The starting design was a 69-residue minibinder that lay with its first and fourth helices against an RNA 2',3'-cyclic phosphodiesterase from Rhodobacterales. All structures and binding effects described here were computed, and none has been checked by experiment.

Target sequence: MRAFIAISLPAPVRQQLADLREALPFGRPVPEENLHLTLAFLDDQPESLLRDLHEQLSLIRAEPFELSLCGLGIFGGPKPRALFAEVEESEPLLSLHREVRRAARRVDLTLPRERFRPHVTLARLPGQLSPLRARQLQLYLENHIAAPLPGFRVEDFTLFHSILGRDGARHEELATYPLSRDPAEG

Starting binder: QEEREYKATLKLYIYEAFKKGEKEFDMEDLYKFLLRRFPDDKEKAEKIYEFFKENIELAKDYFEYYGER

Here is the predicted structure of the unmutated complex.
């Protein structure tokens, strides 16, 4: 079962990002309903391992926090591979990421050691661009890279099943984990 | 705010630097980019340059972040 752990975006945020993406005249858009911030990619895992992981994820205690999107960017260096919205690092976000990775380790799932670079992928790019497409991407970035982007309150995170299809991935929620509220507010 | 605009400008520079085959962040190359970007507003180019000169580790981190992923 192909799975990942992520923060979902509110519908208004997804709509705003999808609209911003539509201004780029090429690439493979991430469907609006699939826009997310990945906390951990699990790849193909047995269902029994995912059940054990679910138990560990349910034990995570973290408070809701504000998440800010702080501009557009391009991954891939000389071969552009993805257009994304950058997520501002914050201690609550970094802590949640660490807790998720710790939960995976507790079920003997070894995730690659990579620097956490929080982002929301908006579109996949073909890497090798014609001169026309390179020009279009340059103009797109010049016009949009400083666009103000929304923030939102993170109140949960989700374990997803990724179902690969002919036209891209479909995401099914396996479980959603609410973040703890301040106990004093009950 | 002003820093958000400066960071966005740095991202544009980084994309152009990668297109040219640059492999490391270079303050002199950034300065040339800023003068081309703001040909009629040298004061703005100088402000952005000085910001990243004072925050060079942030600029290098951005370059590494957008390099290869």
């Amino acid at each position: 079962m192909r799975a990942f752990i992520a923060i979902s975006l509110p519908a208004p945020v997804r709509q705003q990002l999808a609209d911003l993406r539509e201004a780029l005249p090429f690439g493979r858009p991430v469907p609006e309903e699939n826009l997310h911030l990945t906390l951990a990619f699990l790849d193909d895992q047995p269902e029994s391992l995912l059940r054990d992981l679910h138990e560990q994820l349910s034990l995570i205690r973290a408070e809701p926090f504000e998440l800010s999107l702080c501009g557009l960017g391009i991954f891939g260096g000389p071969k552009p591979r993805a257009l994304f919205a950058e997520v501002e690092e914050s201690e609550p976000l970094l802590s949640l990421h660490r807790e998720v990775r710790r939960a995976a380790r507790r079920v003997d799932l070894t995730l690659p050691r990579e620097r956490f670079r929080p982002h929301v992928t908006l579109a996949r790019l073909p890497g090798q661009l014609s001169p026309l497409r390179a020009r279009q991407l340059q103009l797109y970035l010049e016009n949009h890279i400083a666009a103000p982007l929304p923030g939102f309150r993170v109140e949960d995170f989700t374990l997803f099943h990724s179902i690969l299809g002919r036209d891209g991935a479909r995401h099914e929620e396996l479980a959603t984990y609410p973040l703890s509220r301040d106990p004093a507010e009950g | 705010q002003e820093e958000r605009e400066y960071k966005a400008t740095l991202k544009l520079y980084i994309y152009e630097a990668f297109k040219k085959g640059e492999k490391e962040f270079d303050m002199e190359d950034l300065y040339k980019f800023l003068l081309r970007r703001f040909p009629d507003d040298k004061e703005k180019a100088e402000k952005i340059y000085e910001f990243f000169k004072e925050n060079i580790e942030l600029a290098k981190d951005y370059f590494e972040y957008y390099g290869e992923r």

On binder helix 1, L12 and Y15 rested against the target helix bearing L137, Q138 and L141, while K11 formed a salt bridge with target E86. On helix 4, Y65 and Y66 covered the target's aromatic patch at F75 and F84. Each mutant was made from the best design so far, the incumbent, and compared with it. Mutated positions always belong to the binder.

## L12F/Y15V/Y65H

L12 had touched target L141, E142 and I145, and Y15 target L137, Q138 and L141. Y65 had lain against target F75, F84 and R117. Assuming the binder acquired L12F/Y15V/Y65H, the complex was predicted to be far less stable, so the starting design stayed. The mutant could not be placed reliably. Disturbed packing along helix 1 was a plausible cause, though no mutation was isolated.

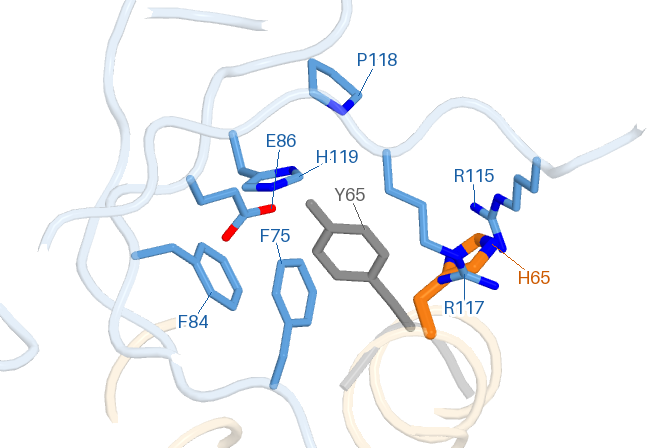
Y65H overlaid on the earlier pose near target F75, F84 and R117, with the old side chain gray, the new one orange and target residues blue. Throughout, dashed lines are the polar contacts of just the one model drawn; the description keeps to bonds found in a majority of the models.

## L12A/E16D

Both mutations shortened helix 1 side chains: L12, which met target L141, E142 and I145, and E16, which hydrogen-bonded to target Q138. After L12A/E16D, the modelled affinity was much lower, and the mutant was dropped. No dependable binding arrangement emerged. Alanine may have left hydrophobic surface uncovered, but the shorter acid could also have contributed.

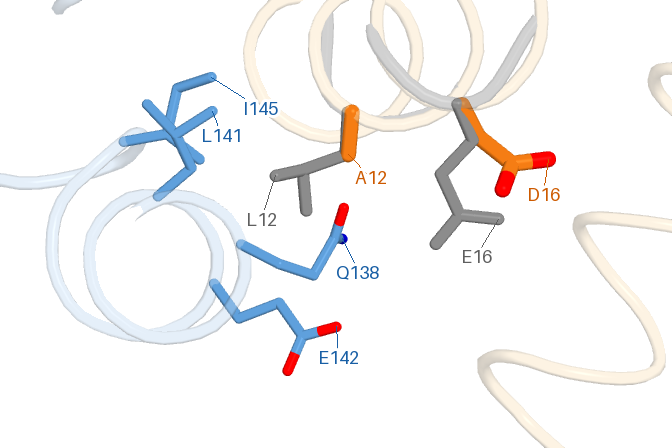
L12A/E16D superimposed on the earlier pose beside target Q138, L141, E142 and I145.

## G67L/R69F

G67 had shared a backbone hydrogen bond with target G77, and the terminal R69 had touched target F75 and hydrogen-bonded to H119. Predicted affinity for the G67L/R69F variant stayed about the same, leaving the incumbent in place. F69 lay against target F75, R117 and H119, but L67 only grazed the G77 loop, and binder F18 lost contact with target P78. Gains and losses may have cancelled.

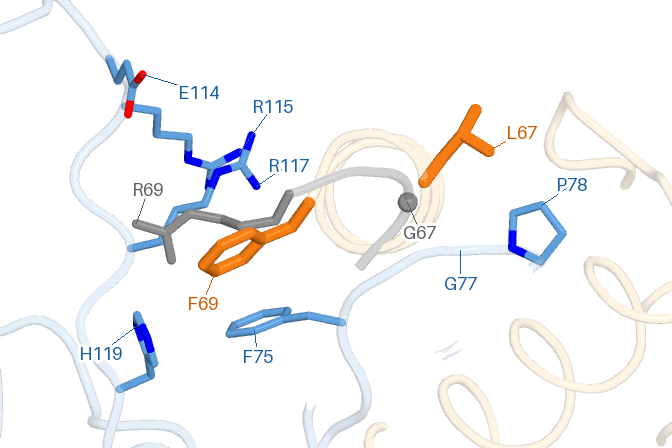
G67L/R69F with target F75, G77, P78, R117 and H119.

## Y15F/Y66E

Y15 had rested on target L137, Q138 and L141, while Y66 touched target F84 and hydrogen-bonded to E86. With Y15F/Y66E, the modelled complex seemed more tightly bound, and this mutant became the incumbent. F15 kept the same neighbours. E66 met target I74 and F84, and its backbone hydrogen-bonded to those of target G76 and G77. Binder R4 also gained a salt bridge to target E88. Either a less polar ring among leucines or better backbone pairing could have explained the gain.

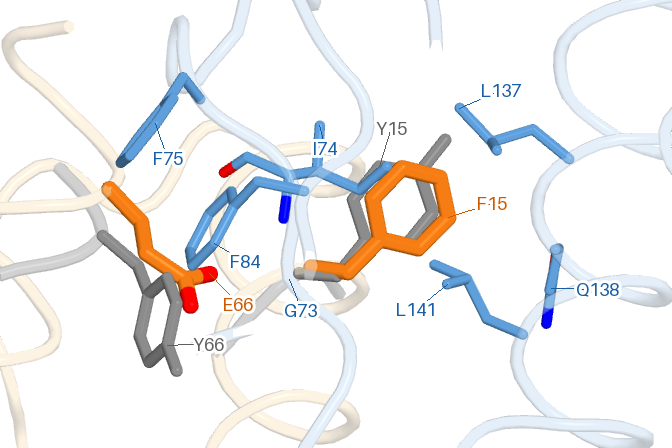
Y15F/Y66E among target I74, F84, L137, Q138 and L141.

## E66D/E68D

On helix 4, E66 had reached target I74 and F84, and the backbone of E68 had hydrogen-bonded to target R81. Once the binder acquired E66D/E68D, the complex was expected to be less stable, and neither mutation was kept. D66 preserved the backbone pairing but lost the side-chain packing, and D68 had no lasting partner. Aspartate, one methylene shorter, perhaps could not reach the hydrophobic patch from position 66.

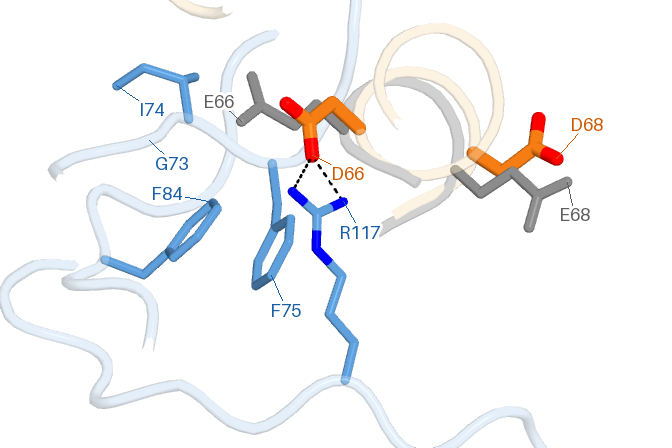
E66D/E68D with target I74, F75 and F84.

## L12F

L12, seated against target L141, E142 and I145, was now enlarged on its own. After L12F, the computed affinity was lower, so leucine stayed. The ring kept those neighbours and added target Q138, so the contacts did not explain the loss. Phenylalanine may simply have fitted this surface less well than the smaller, branched leucine.

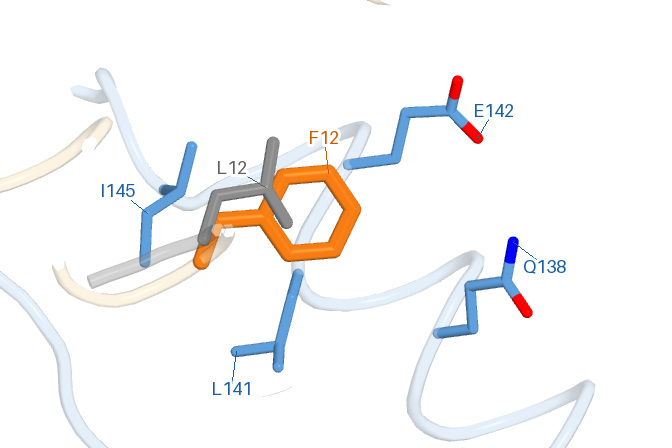
L12F against target Q138, L141, E142 and I145.

## E66L

E66 had laid its side chain against target I74 and F84 while pairing with the backbone of G76 and G77. Predicted affinity for the E66L variant went up, making it the incumbent. L66 retained the contact with target F84 and the backbone bond to G77. Leucine probably suited this nonpolar patch because it could cover it without the cost of drawing a charge out of water.

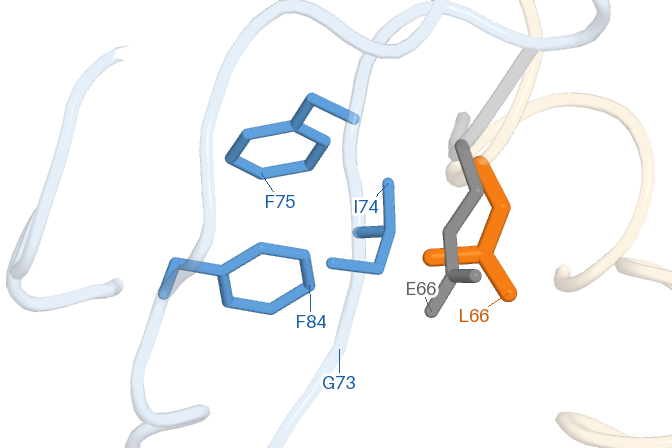
E66L beside target I74, F75 and F84.

## K19M/E68K

K19 on helix 1 had only brushed target Q138, and E68 by now had no consistent partner. With K19M/E68K, the complex seemed more tightly bound in the prediction, and both mutations were carried forward. M19 settled against target P78 and P80, whereas K68 stayed unengaged. A flexible, nonpolar side chain on the proline rings was the likelier explanation, although the charge reversal was not tested separately.

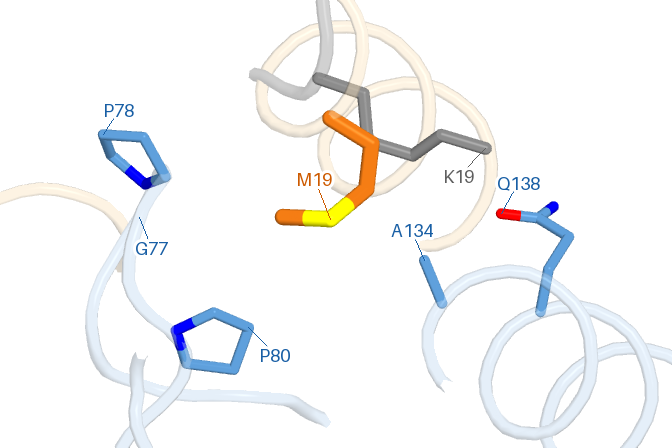
K19M near target P78, P80 and Q138.

## Y65H

Y65 had leaned on target F75 and R117. Assuming the binder took on Y65H alone, the complex was predicted to be about as stable as before, and the incumbent stood. H65 kept both neighbours and hydrogen-bonded to target R117, so a smaller ring apparently sufficed. This suggested that the first mutant had suffered mainly from its helix 1 mutations, albeit in a different background.

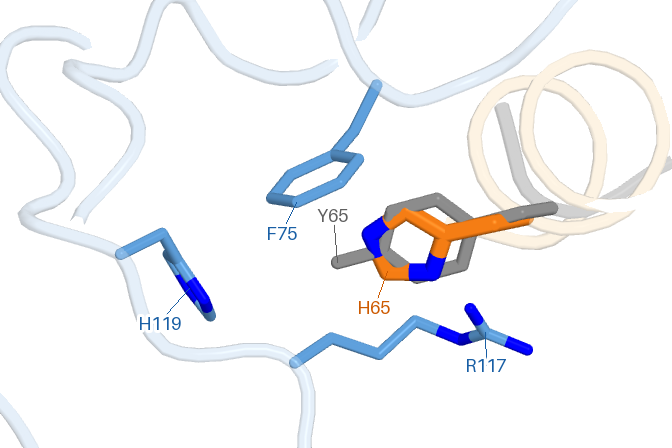
Y65H with target F75, R117 and H119.

## F15K/E16S/F18N

F15 had nestled among target I74, L137, Q138 and L141, E16 had skimmed target Q138, and F18 had covered target G77 and P78. After F15K/E16S/F18N, the predicted affinity was far lower, and the mutant was discarded. Its position on the target was uncertain. Replacing the rings with polar groups probably removed much of the hydrophobic grip of helix 1, with lysine a poor match for the target's leucines.

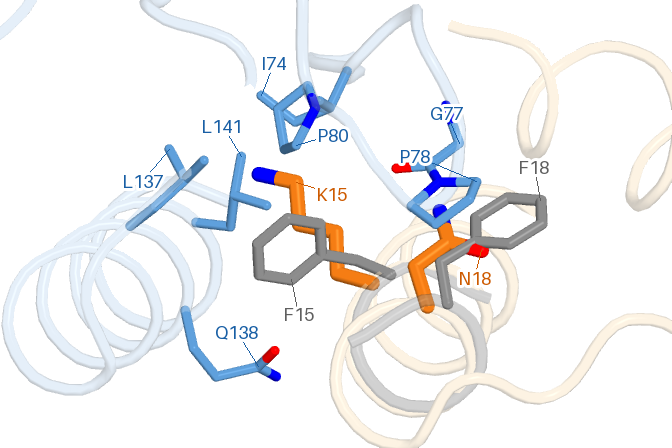
F15K and F18N overlaid on the earlier pose near target I74, G77, P78, L137 and L141.

## R4A/R37M/D61L

R4 had touched target C70 and formed a salt bridge with E88, while D61 paired with target R115 and R117. R37, on helix 2, had scarcely reached target E142 and I145. Predicted affinity for the R4A/R37M/D61L variant went down sharply, and the incumbent remained. None of the new side chains held a persistent contact. The lost salt bridges were the likely cause, though their separate contributions were unknown.

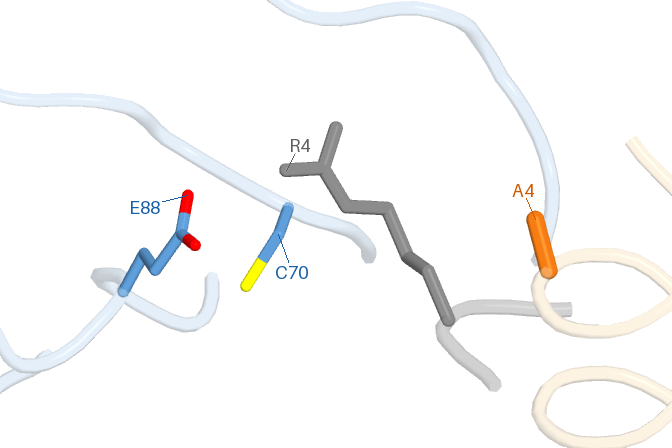
R4A beside target C70 and E88.

## A8L/F18L

On helix 1, A8 had sat against target I145, and F18 against target G77 and P78. With A8L/F18L, the modelled complex seemed more loosely bound, and the pair was set aside. L8 touched target A146 in place of I145, and L18 kept only target G77. Nonpolar bulk at position 8 may have fitted poorly, or the loss of a ring against proline may have mattered more.

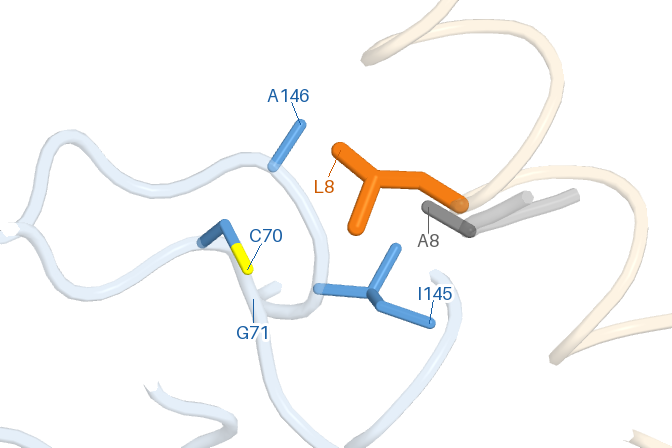
A8L among target C70, G71, I145 and A146.

## F18M/L66F

F18 had covered target G77 and P78. In this incumbent, L66 touched target F75 and F84 and paired with the backbone of G76 and G77. If the binder acquired F18M/L66F, the complex was expected to be less stable, so neither was retained. M18 kept the same partners. F66 added target E86 but lost its backbone bonds, although binder G67 gained one to target G77. Y66 had lacked those bonds too, hinting that a ring here hindered the pairing, but F18M could have shared responsibility.

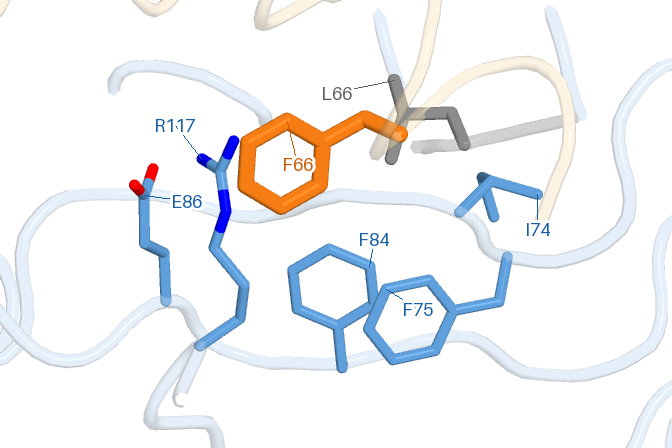
L66F with target F75, F84 and E86.

## F15L/R37W

F15 had contacted target I74, L137, Q138 and L141, while R37 lay at the fringe by target E142 and I145. After F15L/R37W, the computed affinity was essentially the same, and the incumbent was kept. L15 preserved the ring's contacts, and W37 rested on target E142. Position 15 appeared to need a sizeable hydrophobic group more than an aromatic one specifically.

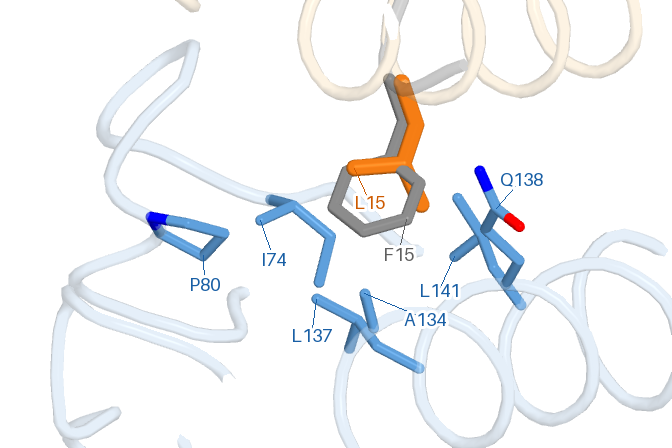
F15L among target I74, L137, Q138 and L141.

## Y65D

Y65, lying against target F75 and R117, was exchanged for an acid. Predicted affinity for the Y65D variant stayed roughly level, and tyrosine remained. D65 gave up target F75 but formed a salt bridge with R117, and binder K11, Y62 and R69 picked up further contacts. These gains may have offset the lost aromatic packing.

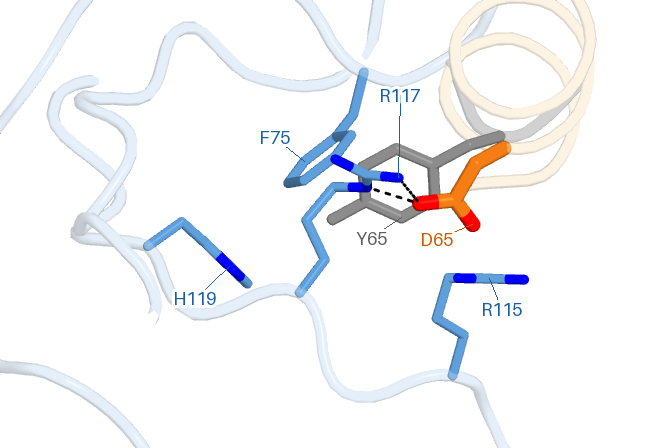
Y65D near target F75, R115 and R117.

## K7R/A8N/E16Q

Along helix 1, K7 had grazed target E86, A8 had met target I145, and E16 had lightly touched target Q138. With K7R/A8N/E16Q, the predicted complex seemed more tightly bound, and the mutant became the incumbent. N8 kept target I145 and added a hydrogen bond to the backbone of C70. R7 had no stable partner, and Q16 remained marginal. The new bond was a plausible source of the gain, as was removing a negative charge near target E142, but neither was isolated.

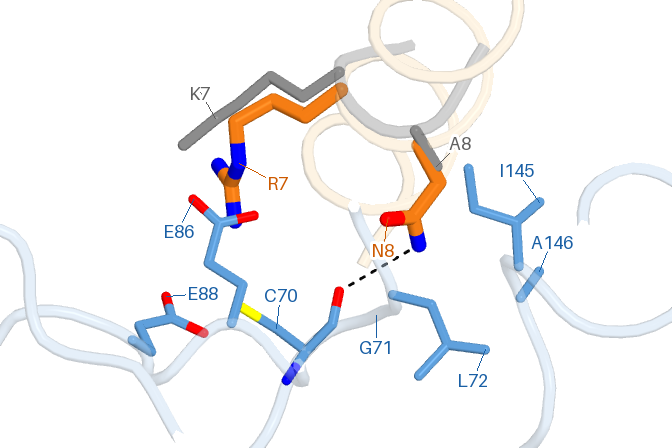
K7R and A8N with target C70, E86, E88 and I145.

## The resulting design

The best design overall carried K7R/A8N/Y15F/E16Q/K19M/Y66L/E68K. It was predicted to bind far better than the start, and its interface was modelled with confidence.

Final binder: QEEREYRNTLKLYIFQAFMKGEKEFDMEDLYKFLLRRFPDDKEKAEKIYEFFKENIELAKDYFEYLGKR

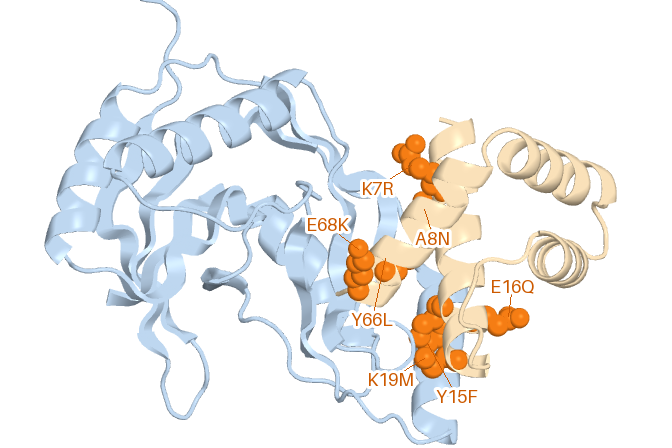
The final complex, with the target pale blue, the binder pale orange and side chains that differ from the start as orange spheres.

The predictions favored a hydrophobic face on binder helix 1: leucine at 12 against target L141, phenylalanine or perhaps leucine at 15 against target I74 and L137, and F18 and M19 on the target's proline-bearing loop. On helix 4 they favored leucine at 66, covering target F75 and F84 with its backbone paired to G76 and G77.

Around that core, the favored designs kept complementary charges: binder R4 with target E88, binder K11 with target E86, and binder D61 with target R115 and R117. Asparagine at 8 offered a hydrogen bond to the target's backbone, and position 65 accepted tyrosine, histidine or aspartate about equally.

The predictions argued directly against phenylalanine at 12. On the weaker evidence of combined mutations, they also discouraged small side chains at 12 or 15, a charge at 15, replacing F18, leucine at 8, aspartate or an aromatic ring at 66, and removing the flanking salt bridges.